User: I have an antibody Fv designed against an ABM domain-containing protein from Methanobrevibacter. How does the starting design sit on it?

Target: MIIVLAKIVAKESMKNNIIKESKELIKKTRIEKGCVEYNLYDQLDEDNSLLFVEKWENKDCLTSHLNQVHFTKFGEAIEDYLAKELEISVYSSEPTNL

Starting design: VH: EVQLVESGGGLVQPGGSLRLSCAASGFTSSDLIAHWVRQAPGKGLEWVGWIILFADLTDYADSVKGRFTISADTSKNTAYLQMNSLRAEDTAVYYCARQYFSDEYWGQGTLVTVSS VL: DIQMTQSPSSLSASVGDRVTITCRASQDIEYNLAWYQQKPGKAPKLLIYSADELQSGVPSRFSGSGSGTDFTLTISSLQPEDFATYYCQQIRLSPYTFGQGTKVEIK

Reply: It covers a mostly helical stretch of the target, from Lys59 to Glu79, and a neighboring strand, with each chain numbered sequentially. Heavy-chain loops lie over the hydrophobic target residues Leu62, Leu66, Phe71, Leu86, Ile88 and Val90, while light-chain residues gather around target Asn67, Gln68 and Val69. The structures and binding effects are computed, so treat them as plausible estimates rather than measurements.

User: What happens with heavy-chain phenylalanine 54 to valine, alanine 55 to tryptophan and phenylalanine 101 to valine?

Reply: This design is predicted to bind far worse, so the start remains the baseline. Heavy-chain Phe54 and Ala55 originally meet target Ile88 and Val90, and Phe101 nestles against target Phe71, Thr72, Gly75 and Leu86. No reliable pose emerges afterward; removing two rings while adding bulk elsewhere may spoil the fit.

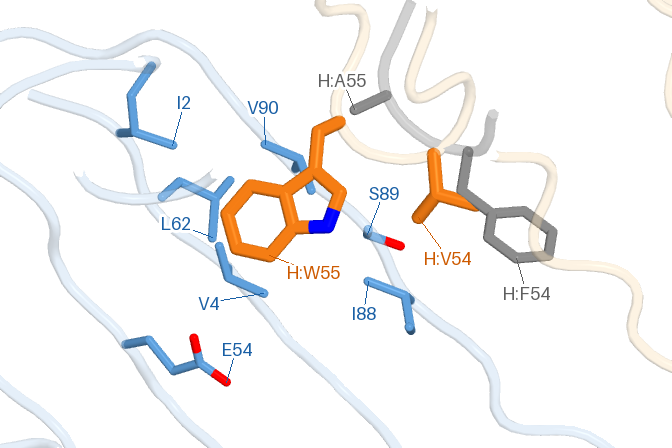
Heavy-chain alanine 55 to tryptophan and phenylalanine 54 to valine, overlaid on the earlier pose near target Ile88 and Val90, with old side chains gray, new ones orange and target residues blue. These views use one predicted model apiece and draw its polar contacts as dashes; the text follows the consensus of the predictions, so the two can differ.

User: And heavy-chain aspartate 59 to glycine and serine 102 to leucine, with light-chain tyrosine 96 to leucine?

Reply: Predicted affinity decreases sharply. In the baseline, heavy-chain Asp59 rests against target Lys59, heavy-chain Ser102 hydrogen-bonds to target Glu76, and light-chain Tyr96 grazes target Thr63. Leucine cannot make serine's bond, which may matter, but the new arrangement is uncertain.

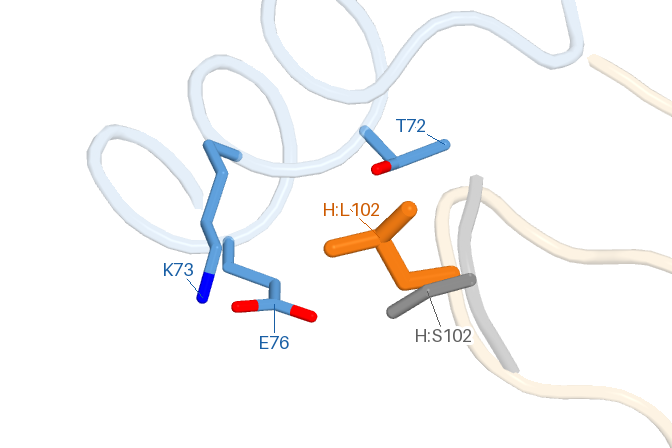
Heavy-chain serine 102 to leucine, overlaid on the earlier pose beside target Thr72, Lys73 and Glu76.

User: What about light-chain leucine 93 to histidine?

Reply: It is predicted to be neutral and is not kept. Leucine has no consistent partner, whereas histidine hydrogen-bonds to target Asp60. That bond may merely replace bonds to water.

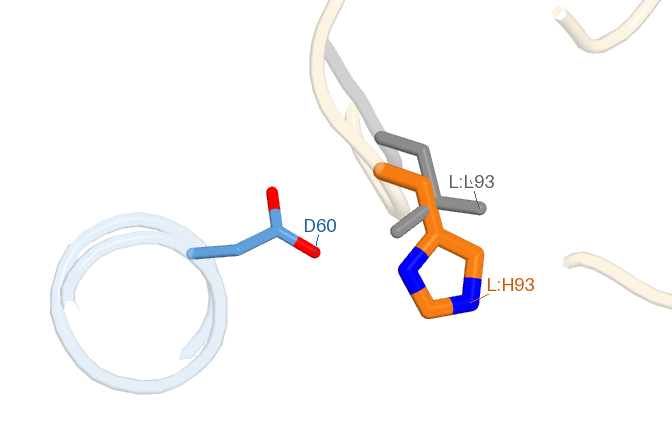
Light-chain leucine 93 to histidine beside target Asp60.

User: How about heavy-chain leucine 32 to phenylalanine and isoleucine 52 to leucine, with light-chain isoleucine 91 to histidine?

Reply: The combination is predicted to be beneficial and becomes the baseline. Heavy-chain Phe32 keeps the contact with target Phe71 and also reaches Ile88. Heavy-chain residue 52 loosens from target Leu62, and light-chain residue 91 still lies against target Asn67. The larger ring plausibly fills the hydrophobic patch better, though its effect is not isolated.

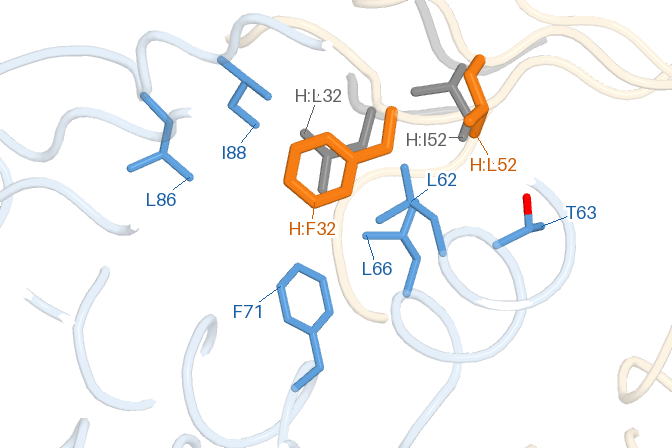
Heavy-chain leucine 32 to phenylalanine and isoleucine 52 to leucine, with target Leu62, Phe71 and Ile88.

User: What follows from heavy-chain phenylalanine 32 to tryptophan, tryptophan 50 to serine and serine 102 to threonine?

Reply: They are predicted to diminish binding. Heavy-chain Trp32 adds target Leu66 to its contacts, but heavy-chain Ser50 trades packing against target Lys59 and Thr63 for a hydrogen bond to Lys59. Heavy-chain Thr102 touches target Glu76 without bonding, and heavy-chain Thr58 loses its backbone bond to target Lys59. These losses may outweigh new light-chain bonds to target Asp60.

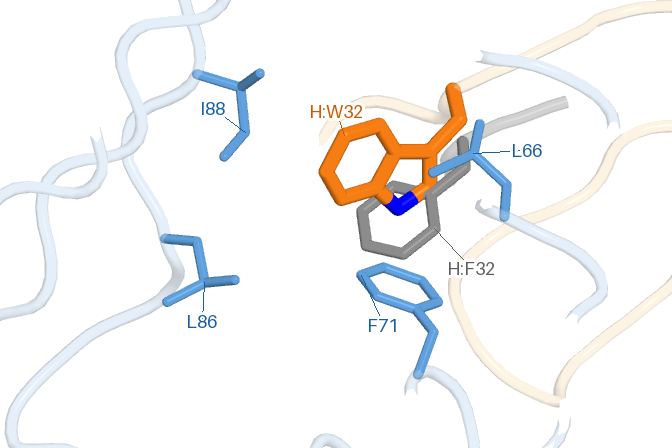
Heavy-chain phenylalanine 32 to tryptophan among target Leu66, Phe71, Leu86 and Ile88.

User: And heavy-chain tryptophan 50 to threonine with light-chain tyrosine 96 to asparagine?

Reply: Predicted affinity is about unchanged, and the baseline stays. Both smaller side chains lose touch with the target around Lys59 and Thr63. Neighbors may compensate: heavy-chain Asp59 forms a salt bridge with target Lys59, and light-chain Ser94 makes a backbone hydrogen bond to target Asp60.

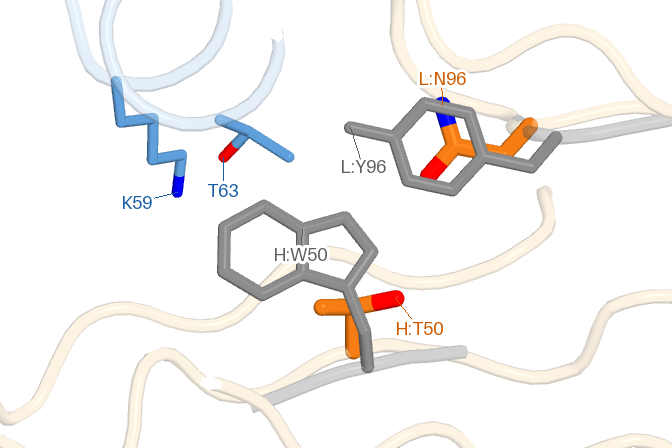
Heavy-chain tryptophan 50 to threonine and light-chain tyrosine 96 to asparagine, near target Lys59 and Thr63.

User: What about heavy-chain serine 102 to glutamate, with light-chain tyrosine 49 to lysine and tyrosine 96 to isoleucine?

Reply: This design is computed to be strongly unfavorable. It has no dependable pose, but glutamate would put a negative charge where serine bonds to target Glu76, suggesting repulsion. It also gives up light-chain Tyr49, a framework residue that touches and hydrogen-bonds to target Thr72.

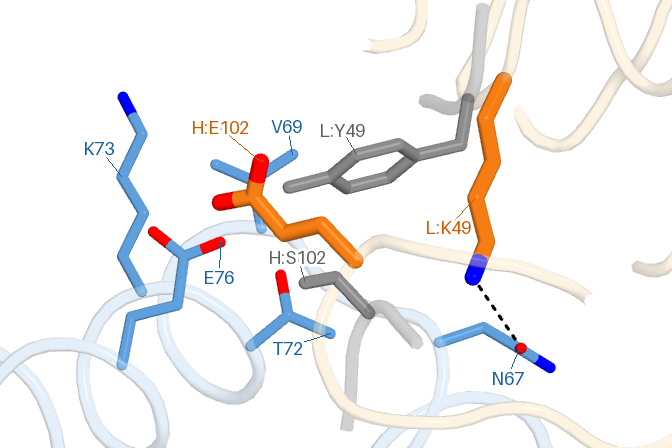
Heavy-chain serine 102 to glutamate and light-chain tyrosine 49 to lysine, near target Thr72, Lys73 and Glu76.

User: And heavy-chain isoleucine 33 to leucine?

Reply: The change is predicted to be neutral and is left behind. Both similarly sized hydrophobic side chains sit against target Leu66. Heavy-chain Phe32 picks up target Leu86 without evident benefit.

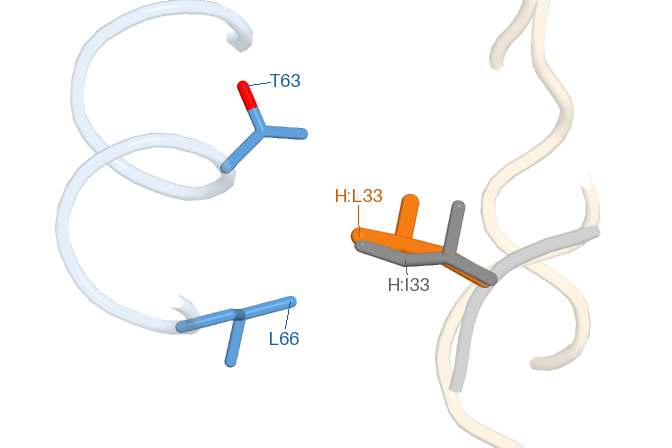
Heavy-chain isoleucine 33 to leucine beside target Thr63 and Leu66.

User: How about heavy-chain phenylalanine 32 to proline, with light-chain serine 50 to histidine and leucine 93 to histidine?

Reply: Together they are predicted to be highly deleterious. They remove the ring covering target Phe71 and Ile88 and the serine bonded to the backbone of target Asn67. Proline might also distort its loop, although the model cannot place this design reliably.

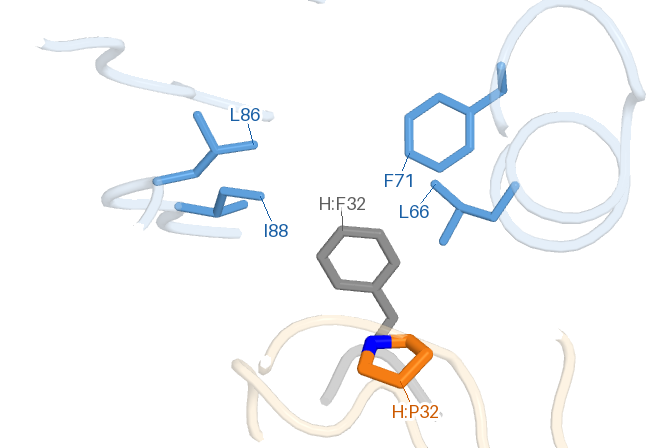
Heavy-chain phenylalanine 32 to proline, with target Leu66, Phe71, Leu86 and Ile88.

User: What do heavy-chain serine 29 to glycine and phenylalanine 54 to isoleucine do?

Reply: Predicted affinity decreases greatly. Heavy-chain Ile54 still meets target Ile88 and Val90 but misses Leu66, which the baseline's ring reaches. Heavy-chain residue 29 loses its backbone hydrogen bond to target Glu85. Either loss, or glycine's flexibility, could contribute.

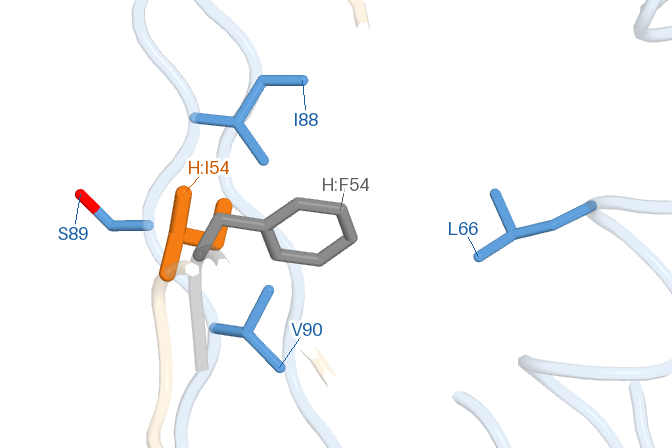
Heavy-chain phenylalanine 54 to isoleucine near target Leu66, Ile88 and Val90.

User: And heavy-chain serine 30 to asparagine, phenylalanine 54 to methionine and alanine 55 to lysine?

Reply: This design is predicted to bind much worse. Heavy-chain Ser30 only brushes target Glu85 beforehand, while the other two positions cover target Leu66, Ile88 and Val90. The new contacts are uncertain, but a flexible methionine and a charged lysine probably suit that nonpolar surface poorly.

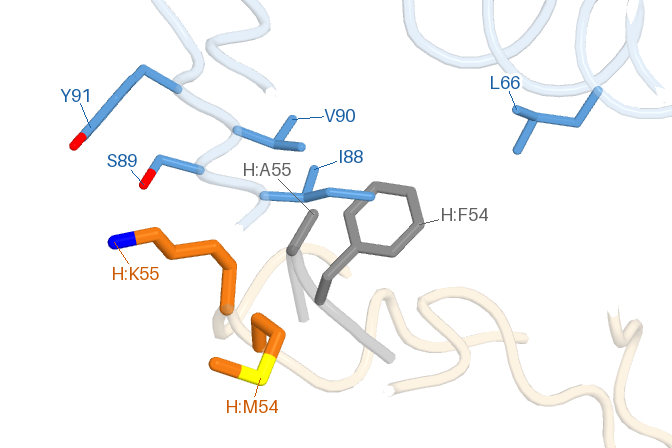
Heavy-chain phenylalanine 54 to methionine and alanine 55 to lysine, near target Leu66, Ile88 and Val90.

User: What about light-chain glutamate 53 to glutamine, arginine 92 to leucine and leucine 93 to glycine?

Reply: The set is predicted to be neutral, leaving the baseline in place. Glutamine keeps contact with target Val69 but forfeits the salt bridge to target Lys73, and glycine loses target Asp60. Removing arginine's charge near target Lys33 may offset those losses.

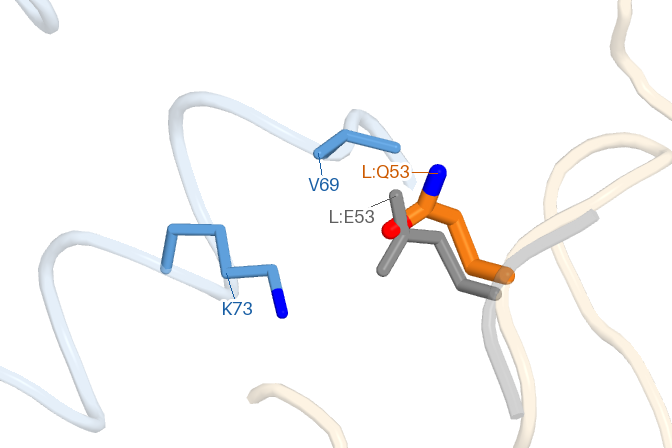
Light-chain glutamate 53 to glutamine beside target Val69 and Lys73.

User: And heavy-chain isoleucine 33 to leucine together with leucine 52 to asparagine?

Reply: The pair is predicted to diminish binding severely. The first change is neutral alone, which points to the asparagine. Heavy-chain Leu52 only skims target Leu62, Thr63 and Leu66, yet a polar amide may be costly in those largely hydrophobic surroundings. There is no trustworthy pose to confirm this.

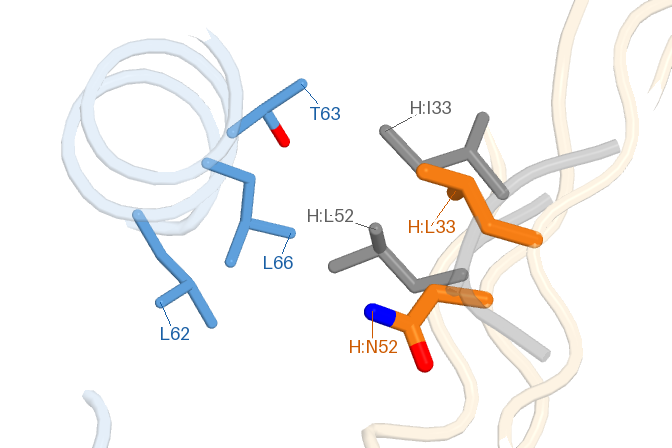
Heavy-chain leucine 52 to asparagine and isoleucine 33 to leucine, overlaid on the earlier pose near target Leu62, Thr63 and Leu66.

User: How about heavy-chain phenylalanine 32 to asparagine, with light-chain serine 50 to glycine and arginine 92 to serine?

Reply: That is computed to be unfavorable. Asparagine leaves target Phe71 and Ile88, glycine loses the bond to the backbone of target Asn67, and the new serine only grazes target Asp60 and Ser64. The lost packing and bond are the likely costs.

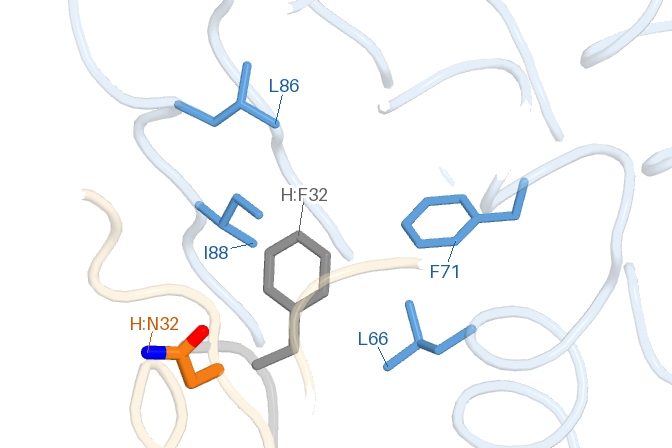
Heavy-chain phenylalanine 32 to asparagine, with target Leu66, Phe71, Leu86 and Ile88.

User: What happens with heavy-chain serine 30 to arginine and light-chain leucine 93 to histidine?

Reply: Predicted affinity increases, and both changes enter the baseline. Where serine brushes target Glu85, arginine lightly touches both Glu79 and Glu85, while histidine makes only slight contact with target Asp60. Since the histidine alone is neutral in the starting design, arginine's attraction to the acidic pair is a reasonable guess. The contacts explain little, however, and several disappear, including the salt bridge from light-chain Glu53 to target Lys73.

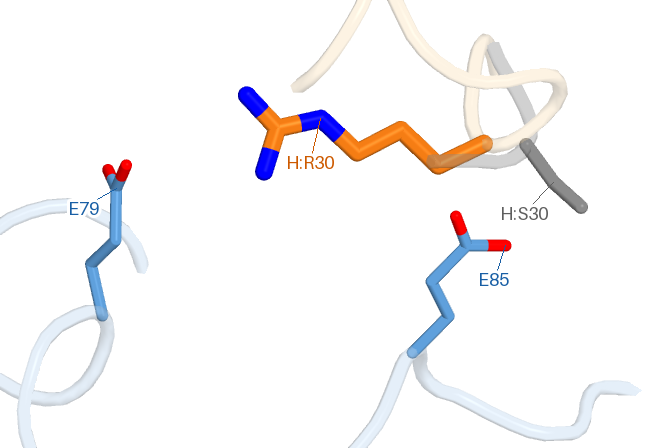
Heavy-chain serine 30 to arginine near target Glu79 and Glu85.

User: And light-chain asparagine 32 to leucine?

Reply: It is predicted to boost binding and is carried forward. Asparagine's hydrogen bonds to target Ser64 and Gln68 give way to packing against target Asn67 and Gln68. Next door, light-chain Tyr31 gains a hydrogen bond to target Gln68 and contact with Val69. Polar residues have carbon surfaces too, and leucine may cover them at less cost in shedding water.

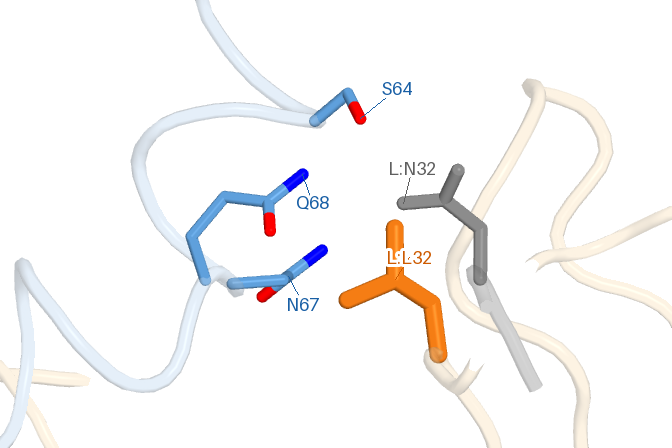
Light-chain asparagine 32 to leucine beside target Ser64, Asn67 and Gln68.

User: What about light-chain tyrosine 31 to leucine and arginine 92 to leucine?

Reply: These are predicted to be strongly deleterious. In the baseline, the tyrosine hydrogen-bonds to target Gln68 and the arginine to target Ser64. Leucine side chains can make neither bond, a possible explanation, though the resulting pose is unresolved.

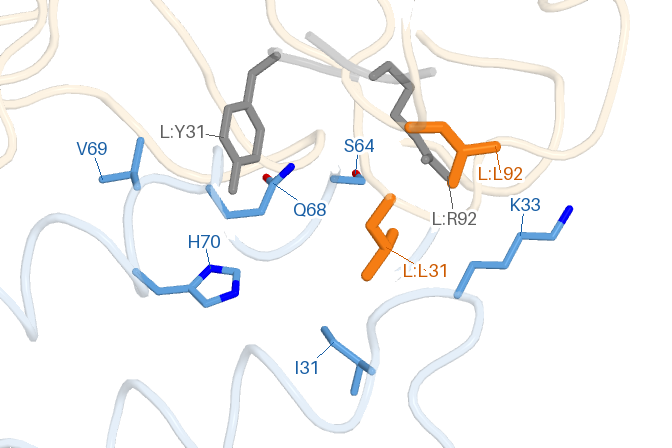
Light-chain arginine 92 to leucine and tyrosine 31 to leucine, near target Lys33, Ser64, Gln68 and Val69.

User: And heavy-chain arginine 30 to phenylalanine and serine 102 to aspartate, with light-chain tyrosine 31 to leucine?

Reply: The design is predicted to bind far worse. Heavy-chain Phe30 reaches target Gly75, Ile78 and Leu86 but sacrifices the salt bridge that arginine now makes with target Glu79. Heavy-chain Asp102 puts a like charge beside target Glu76, light-chain Leu31 loses target Gln68 and Val69, and heavy-chain Phe101 slips off target Phe71 and Thr72. The added packing apparently cannot repay all that.

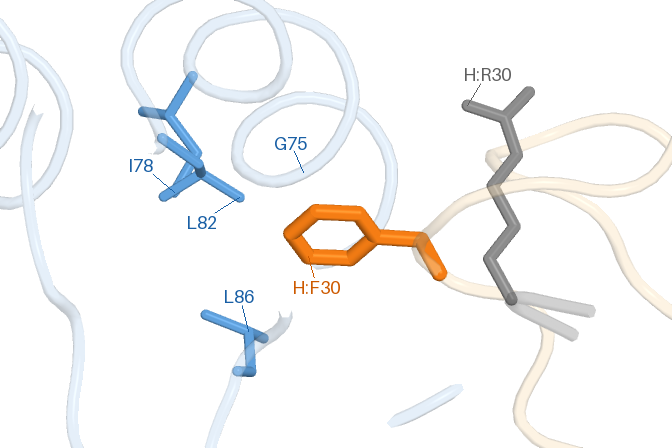
Heavy-chain arginine 30 to phenylalanine near target Gly75, Ile78, Leu82 and Leu86, with the old binder overlaid on the new pose.

User: Which design is best overall?

Reply: The one carrying heavy-chain Arg30, Phe32 and Leu52 with light-chain Leu32, His91 and His93. It is predicted to bind far better than the start, with a confidently modelled interface.

Final design: VH: EVQLVESGGGLVQPGGSLRLSCAASGFTSRDFIAHWVRQAPGKGLEWVGWILLFADLTDYADSVKGRFTISADTSKNTAYLQMNSLRAEDTAVYYCARQYFSDEYWGQGTLVTVSS VL: DIQMTQSPSSLSASVGDRVTITCRASQDIEYLLAWYQQKPGKAPKLLIYSADELQSGVPSRFSGSGSGTDFTLTISSLQPEDFATYYCQQHRHSPYTFGQGTKVEIK

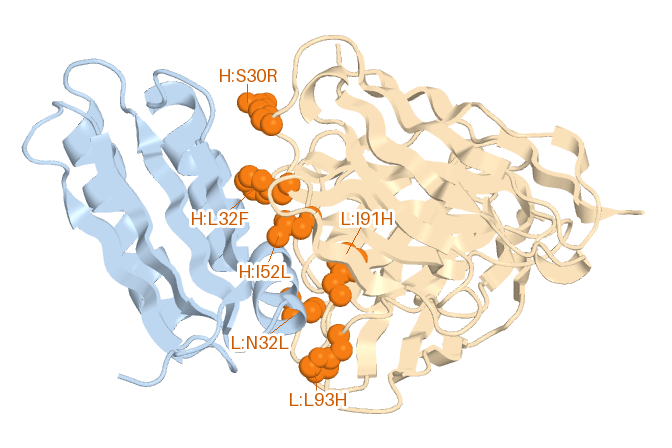
The whole final complex, with the target pale blue, the binder pale orange and side chains that differ from the start as orange spheres.

User: So what does this target want from a binder?

Reply: The predictions favor a hydrophobic center, with heavy-chain Phe32, Phe54 and Phe101 over target Phe71, Leu86 and Ile88, supported by aliphatic residues at heavy-chain 33, 52 and 55. Light-chain Leu32, against target Asn67 and Gln68, is the one gain traced to a single change.

Around that center, they favor matched polar partners. Heavy-chain Arg30 pairs with target Glu79, and heavy-chain Gln99 bonds to target Asn67. Light-chain Tyr31, Arg92 and His93 hydrogen-bond to target Gln68, Ser64 and Asp60, respectively. Light-chain Glu53 again pairs with target Lys73, though that bridge appears dispensable, as do the rings of heavy-chain Trp50 and light-chain Tyr96.

The predictions disfavor replacing the central phenylalanines or light-chain Tyr31, putting asparagine at heavy-chain 52 or bulk at 55, and making heavy-chain Ser102 larger or acidic beside target Glu76. Those warnings come from combined changes, so each position's share remains an inference.